# Shaping a minibinder against a YbjN domain protein

The target, a YbjN domain-containing protein from Chitinophagaceae: MSTVEFVHAYIHRLCRQLGANADAIYNAKTGAWYFSRGASTIEVFLTNVGDNEETGRIFFRCIAPIYTITTNPIRQFELYQKMLELNTRHMGIKLALIPDKQLICVISERDIEGMDYGEFITVITDISYWAGYFETSLKEQFGKP

The starting binder, 63 residues long: MDLEEKKAAISKLANILFQKGKKMSDEARSAIISEMERIAKEAGPENLTDFEKILLLSYKESQ

Modelled complex:
Amino acid sequence: MSTVEFVHAYIHRLCRQLGANADAIYNAKTGAWYFSRGASTIEVFLTNVGDNEETGRIFFRCIAPIYTITTNPIRQFELYQKMLELNTRHMGIKLALIPDKQLICVISERDIEGMDYGEFITVITDISYWAGYFETSLKEQFGKP
Amino acid sequence: MDLEEKKAAISKLANILFQKGKKMSDEARSAIISEMERIAKEAGPENLTDFEKILLLSYKESQ
């Protein structure tokens, strides 16, 4: 079984523990699994970083939207400065903008090489914790979107 | 507490464990975990999202 196939098996194993169906939460258009979280999701997928599939590195990546950006330009500057400060202060996790620039997300990722189920679970539980933590922090400082 | 308040409470308790768990006594950690489980039971597991279940799974395994 290839390293990618091990990670797919880890996702199915987690889904069984949650009482969820991995095929039901998979979106073939995006190639990702979407774990429910409030009115949003935790998006989980594999991505190749490199020139081709044989020579590239494959990352396990989890993305959780946590804050919708308002239209106030002054508050946006303060918000982005806060995100940079949080990224400096916290380890193994990052705040990021989605390409449409309306959403702030938390991202956790790692190379799949040598990743076992316990390490896989740690990545998902860590992003679940950080999504809650950062969402609360941003809402307290910048208000509900 | 309504369902959304129960979900928020589970998340807040999980944050306490993440931030302070190493500094707590075993009894204090167990009390927080038990309270998370009590709230989850009252909400009904079928009414929780994957997010709450993932948080509960990690701490029920004695992390």

The site combined a target strand (Tyr34 to Arg37), a helix running from Tyr117 to Tyr133, and another helix bearing Leu14, Gln17 and Leu18. The binder's first helix lay against the target's Tyr129 and Trp130, while its third reached from the strand across both helices.

All structures and outcomes here were computed, and none was confirmed by experiment. Each variant was built on and compared with the baseline, the best design up to that point.

## 1. Positions 18 and 55

This variant put leucine in place of Phe18, which rested on the target's Tyr129 and Trp130, and phenylalanine in place of Leu55, which touched target Ser128. Predicted binding was reduced. The model could not place the binder reliably, so no contacts explained the loss.

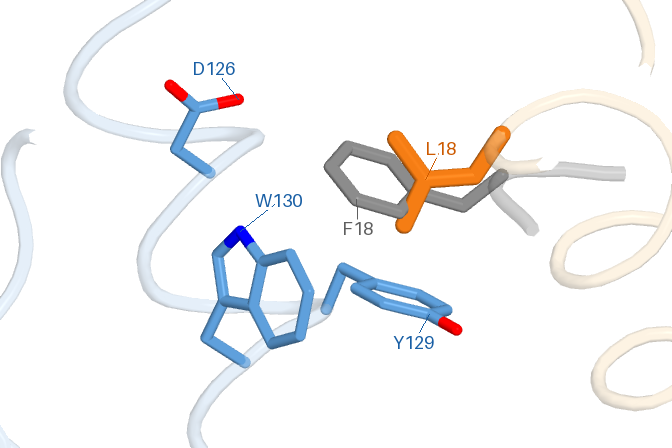
Leucine in place of Phe18 near target Asp126, Tyr129 and Trp130, with the old side chain gray, the new one orange and the target blue. Throughout, dashed lines are the polar contacts of just the one model drawn; the discussion ignores those that don't recur across predictions.

## 2. Positions 18 and 54

Lysine went in place of Phe18, the partner of target Tyr129 and Trp130, and alanine in place of Ile54, which lay against target Leu18, Ile124 and Thr125. The score hardly moved, and the baseline stayed. The binder, however, sat differently, with Lys18 on target Glu119 and Thr122 and Ala54 on target Ile121. The tie therefore said little about whether the original pose could spare these large nonpolar side chains.

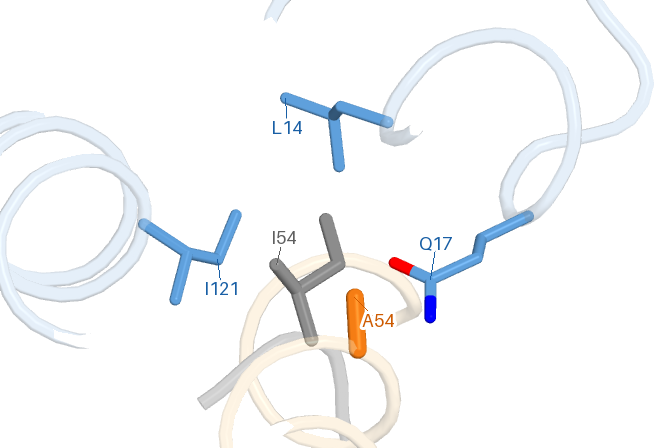
Alanine in place of Ile54 near target Leu14, Gln17 and Ile121, with the old binder overlaid on the new pose.

## 3. Positions 45 and 51

Serine went in place of Pro45, a loop residue without lasting target contact, and glutamine in place of Phe51, which touched target Arg37 and Ser128 and shared a backbone hydrogen bond with Ser36. Predicted binding was improved, and this became the baseline.

Gln51 kept those contacts, reached target Ile42 and hydrogen-bonded to the Ser128 backbone, while binder Thr49 gained contact with Arg37. An amide can satisfy a backbone polar group as a phenyl ring cannot, a plausible reason, although Ser45 may have contributed from outside the interface.

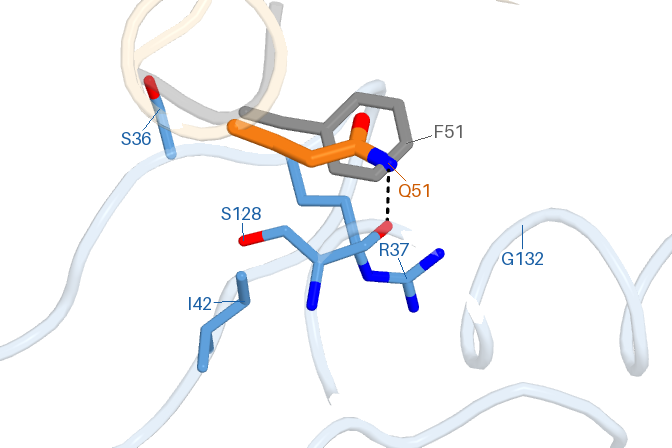
Glutamine in place of Phe51 among target Ser36, Arg37, Ile42 and Ser128.

## 4. Positions 18 and 50

The changes were tyrosine in place of Phe18, then touching target Asp126, Tyr129 and Trp130, and alanine in place of Asp50, which lay on target Phe35 and hydrogen-bonded to Ser36 through backbone and side chain. Predicted binding was essentially unchanged, and neither was kept. Tyr18 added a hydrogen bond to Trp130, while Ala50 retained only the bonds made by its backbone. Either both changes mattered little or they offset each other.

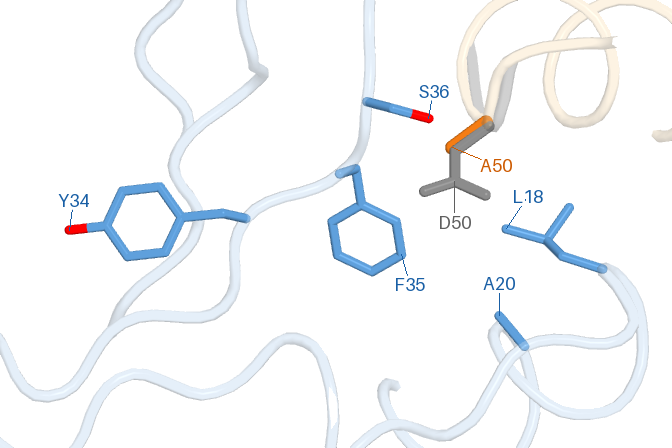
Alanine in place of Asp50 beside target Tyr34, Phe35 and Ser36.

## 5. Positions 55 and 58

Glutamate went in place of Leu55, now against target Ser128 and Tyr129, and arginine in place of Ser58, which touched target Thr125. The pair was expected to reduce affinity.

Arg58 formed a hydrogen bond to Thr125 and a salt bridge with target Asp126, but Glu55 only grazed Ser128, and binder Gln51 lost its bond to that residue's backbone. Exposed salt bridges compete with water, so this one may not have repaid the lost packing.

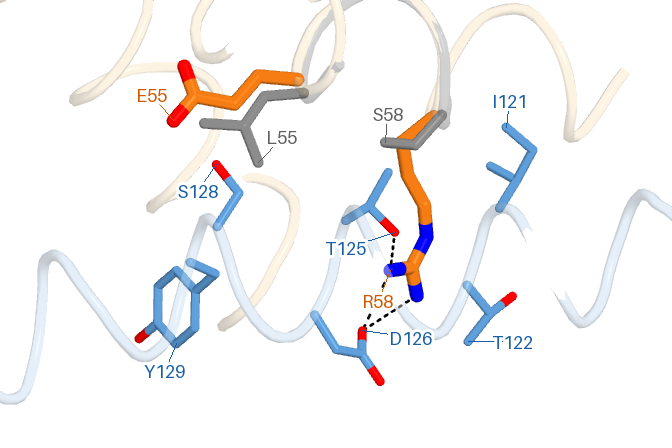
Arginine in place of Ser58 and glutamate in place of Leu55, near target Thr125, Asp126, Ser128 and Tyr129.

## 6. Position 61

The only change was leucine in place of Glu61, which hydrogen-bonded to target Gln17 from the end of the third helix. The variant was superior by the score and became the baseline. Leu61 settled against target Ile121, suggesting that covering this nonpolar surface was worth more than the hydrogen bond.

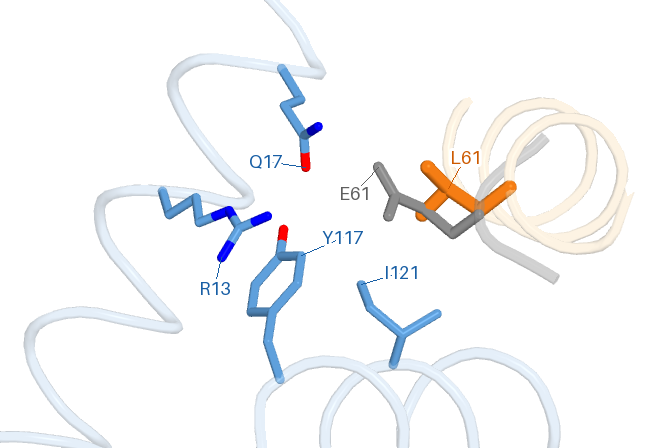
Leucine in place of Glu61 near target Gln17, Tyr117 and Ile121.

## 7. Positions 15 and 51

Valine went in place of Asn15, which touched and hydrogen-bonded to target Tyr129, and leucine in place of Gln51, which reached target Arg37, Ile42 and the Ser128 backbone. Together they were expected to hurt. Val15 still touched Tyr129 without the bond, and Leu51 lost Ile42 and the bond to Ser128. Removing the amide at 51 was a plausible cause, but was not tested alone.

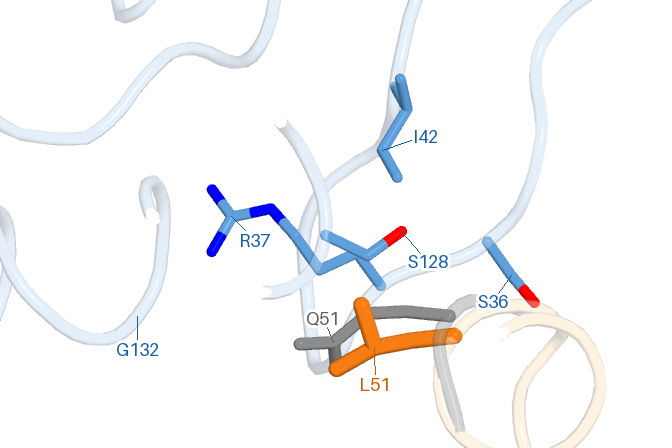
Leucine in place of Gln51 among target Ser36, Arg37, Ile42 and Ser128.

## 8. Positions 18 and 51

This variant had tryptophan in place of Phe18, on target Tyr129 and Trp130, and glutamate in place of Gln51, bonded to the target's Ser128 backbone. It was inferior by the score.

Trp18 kept the same partners, but binder Asn15 lost its packing on Tyr129 and binder Gln19 its hydrogen bond there. Glu51 gained a salt bridge with target Arg37 and lost the Ser128 bond, as expected of a carboxylate that cannot donate one. Either the bulkier ring or the missing donor could have been responsible.

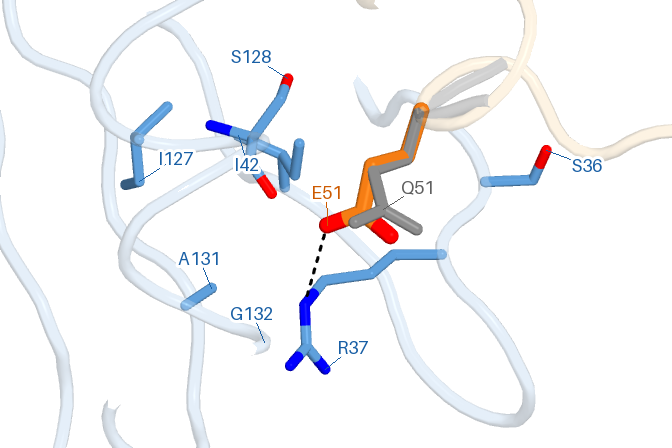
Glutamate in place of Gln51 near target Ser36, Arg37, Ile42 and Ser128.

## 9. Position 56

Valine was tried in place of Leu56, a third-helix residue with no persistent target contact. The change was expected to enhance affinity and joined the baseline. Val56 also stayed clear of the target, so the contacts did not explain the gain.

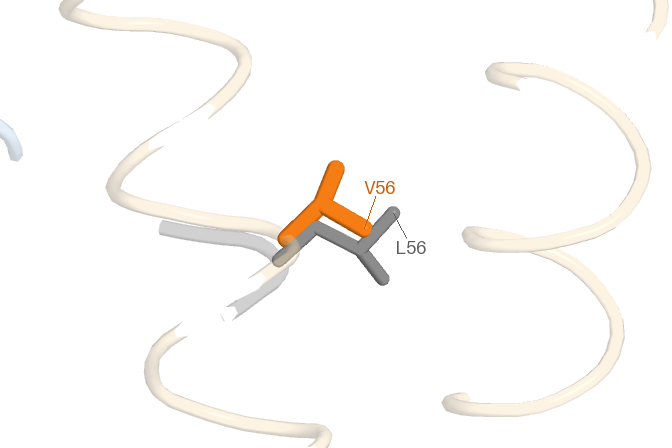
Valine in place of Leu56, with no target residue near enough to draw.

## 10. Positions 15 and 33

Serine went in place of Asn15, hydrogen-bonded to target Tyr129, and alanine in place of Ile33, which sat away from the target in the second helix. Predicted binding was greatly improved, and both were carried forward.

Ser15 touched Tyr129 without the bond. Binder Gln19 now lay against Tyr129 and Trp130, and binder Phe18 shifted from Trp130 to target Thr125. The smaller side chains may have let the first helix settle differently, though their separate effects were unknown.

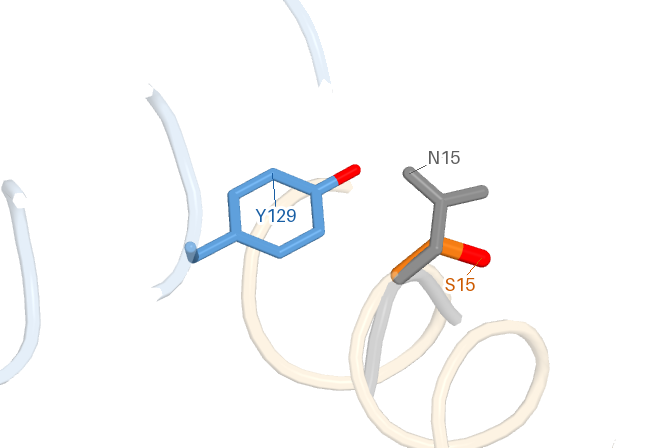
Serine in place of Asn15 beside target Tyr129.

## 11. Positions 18 and 61

Isoleucine went in place of Phe18, on target Thr125 and Tyr129, and lysine in place of Leu61, by now nestled among target Leu14, Gln17 and Ile121. Predicted binding was sharply reduced. Ile18 touched Tyr129 and Trp130, while Lys61 made no lasting contact. Uncovering the nonpolar patch with a charged side chain probably accounted for at least part of the loss.

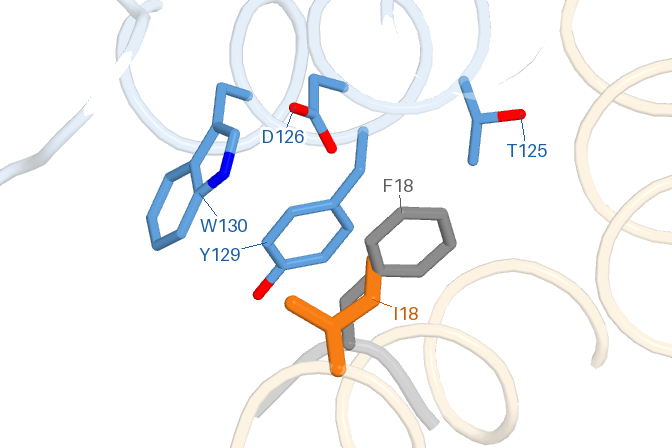
Isoleucine in place of Phe18 near target Thr125, Asp126, Tyr129 and Trp130.

## 12. Position 50

Serine was tried in place of Asp50, which lay along target Phe35 and Ser36. Predicted binding was about the same, and aspartate stayed. Ser50 lost the side-chain bond to the Ser36 backbone but kept those made by its own backbone, suggesting that the main chain mattered most here.

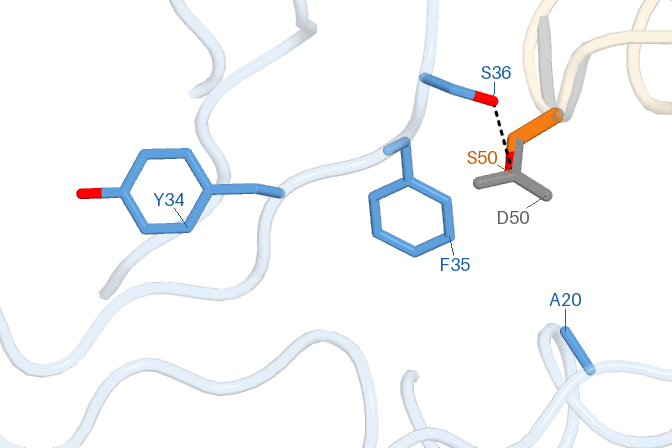
Serine in place of Asp50 beside target Tyr34, Phe35 and Ser36.

## 13. Position 55

Histidine went in place of Leu55, which covered target Ser128 and Tyr129. The score favored the baseline. His55 hydrogen-bonded to Ser128 but left Tyr129, and binder Gln51 lost its packing on Ile42 and Ser128. Since the phenylalanine and glutamate variants also fared worse, leucine's shape and nonpolar character both seemed to suit this spot.

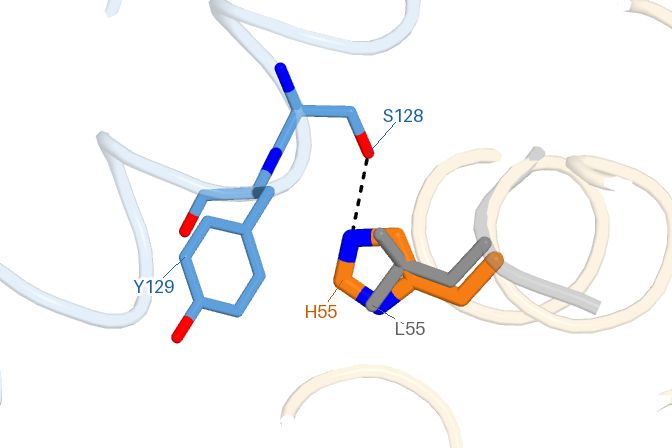
Histidine in place of Leu55 beside target Ser128 and Tyr129.

## 14. Positions 53 and 61

The changes were alanine in place of Lys53, which only brushed target Leu18, and isoleucine in place of Leu61, on target Leu14, Gln17 and Ile121. They were expected to weaken binding. Ala53 remained peripheral, and Ile61 no longer reached Leu14. Isoleucine branches closer to the backbone and may have fitted less well, though a cost from losing Lys53 could not be excluded.

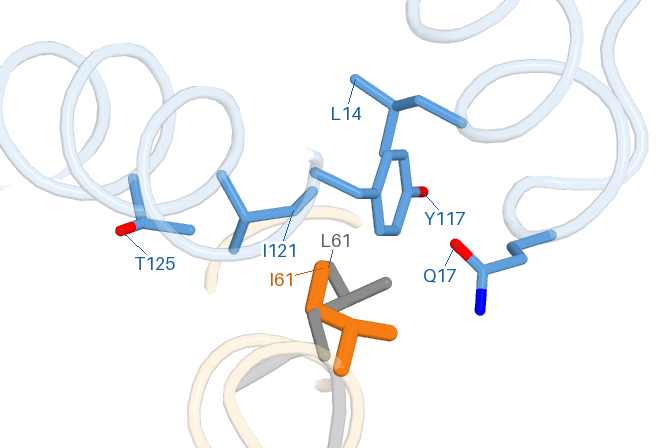
Isoleucine in place of Leu61 near target Leu14, Gln17 and Ile121.

## 15. Position 61

Glutamine went in place of Leu61, the contact for target Leu14, Gln17 and Ile121. Predicted affinity fell steeply. Gln61 merely skimmed Gln17, and binder Phe18 and Ile54 both lost contact with target Thr125. A neutral polar residue thus fared poorly too, suggesting that the patch needed nonpolar packing.

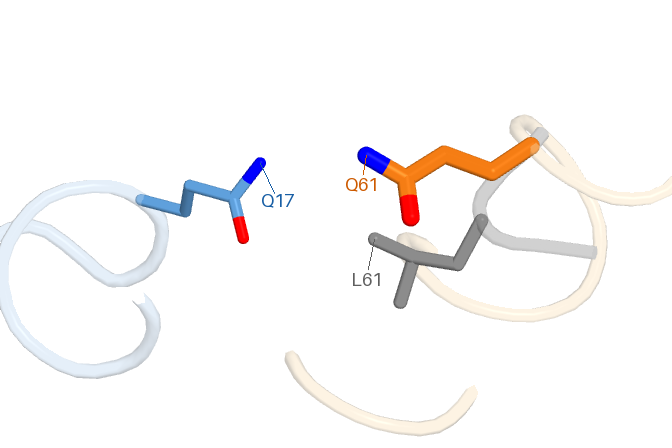
Glutamine in place of Leu61 near target Gln17, with the old binder overlaid on the new pose.

## 16. Position 50

Histidine was tried in place of Asp50, on target Phe35 and Ser36. Predicted binding was effectively unchanged, so the baseline stood. His50 reproduced aspartate's contacts, again implying that a negative charge was unnecessary here.

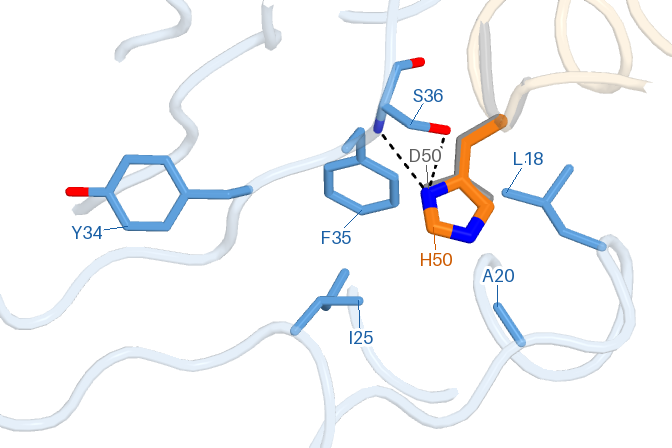
Histidine in place of Asp50 near target Leu18, Tyr34, Phe35 and Ser36.

## What the target wants from a binder

The best design was variant 10, carrying Ser15, Ala33, Ser45, Gln51, Val56 and Leu61. It was far superior to the start by the score, and its interface was predicted with confidence.

Its sequence: MDLEEKKAAISKLASILFQKGKKMSDEARSAIASEMERIAKEAGSENLTDQEKILVLSYKLSQ

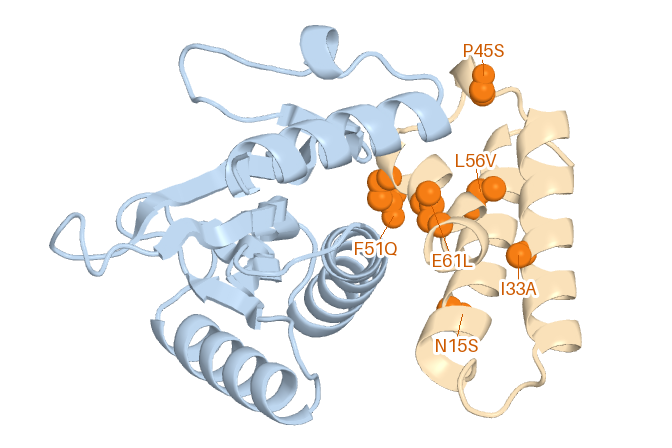
The final complex, with the target pale blue, the binder pale orange and the changed side chains as orange spheres.

The predictions favored leucine at binder position 61, covering target Leu14, Gln17 and Ile121, and at 55, covering Ser128 and Tyr129. Between them, binder Ile54 lay on target Leu18, Ile124 and Thr125. At the strand, the backbones of binder residues 50 and 51 paired with target Ser36. Position 50 tolerated varied side chains, whereas 51 appeared to prefer glutamine, able to bond to the Ser128 backbone.

Around target Tyr129, the favored arrangement was a small Ser15 with Phe18 and Gln19, although no change there was tested alone. Ala33, Ser45 and Val56 came with gains despite lying outside the interface.

The predictions argued against polar or charged residues at 55 and 61, and against giving up close packing simply to add a hydrogen bond or salt bridge.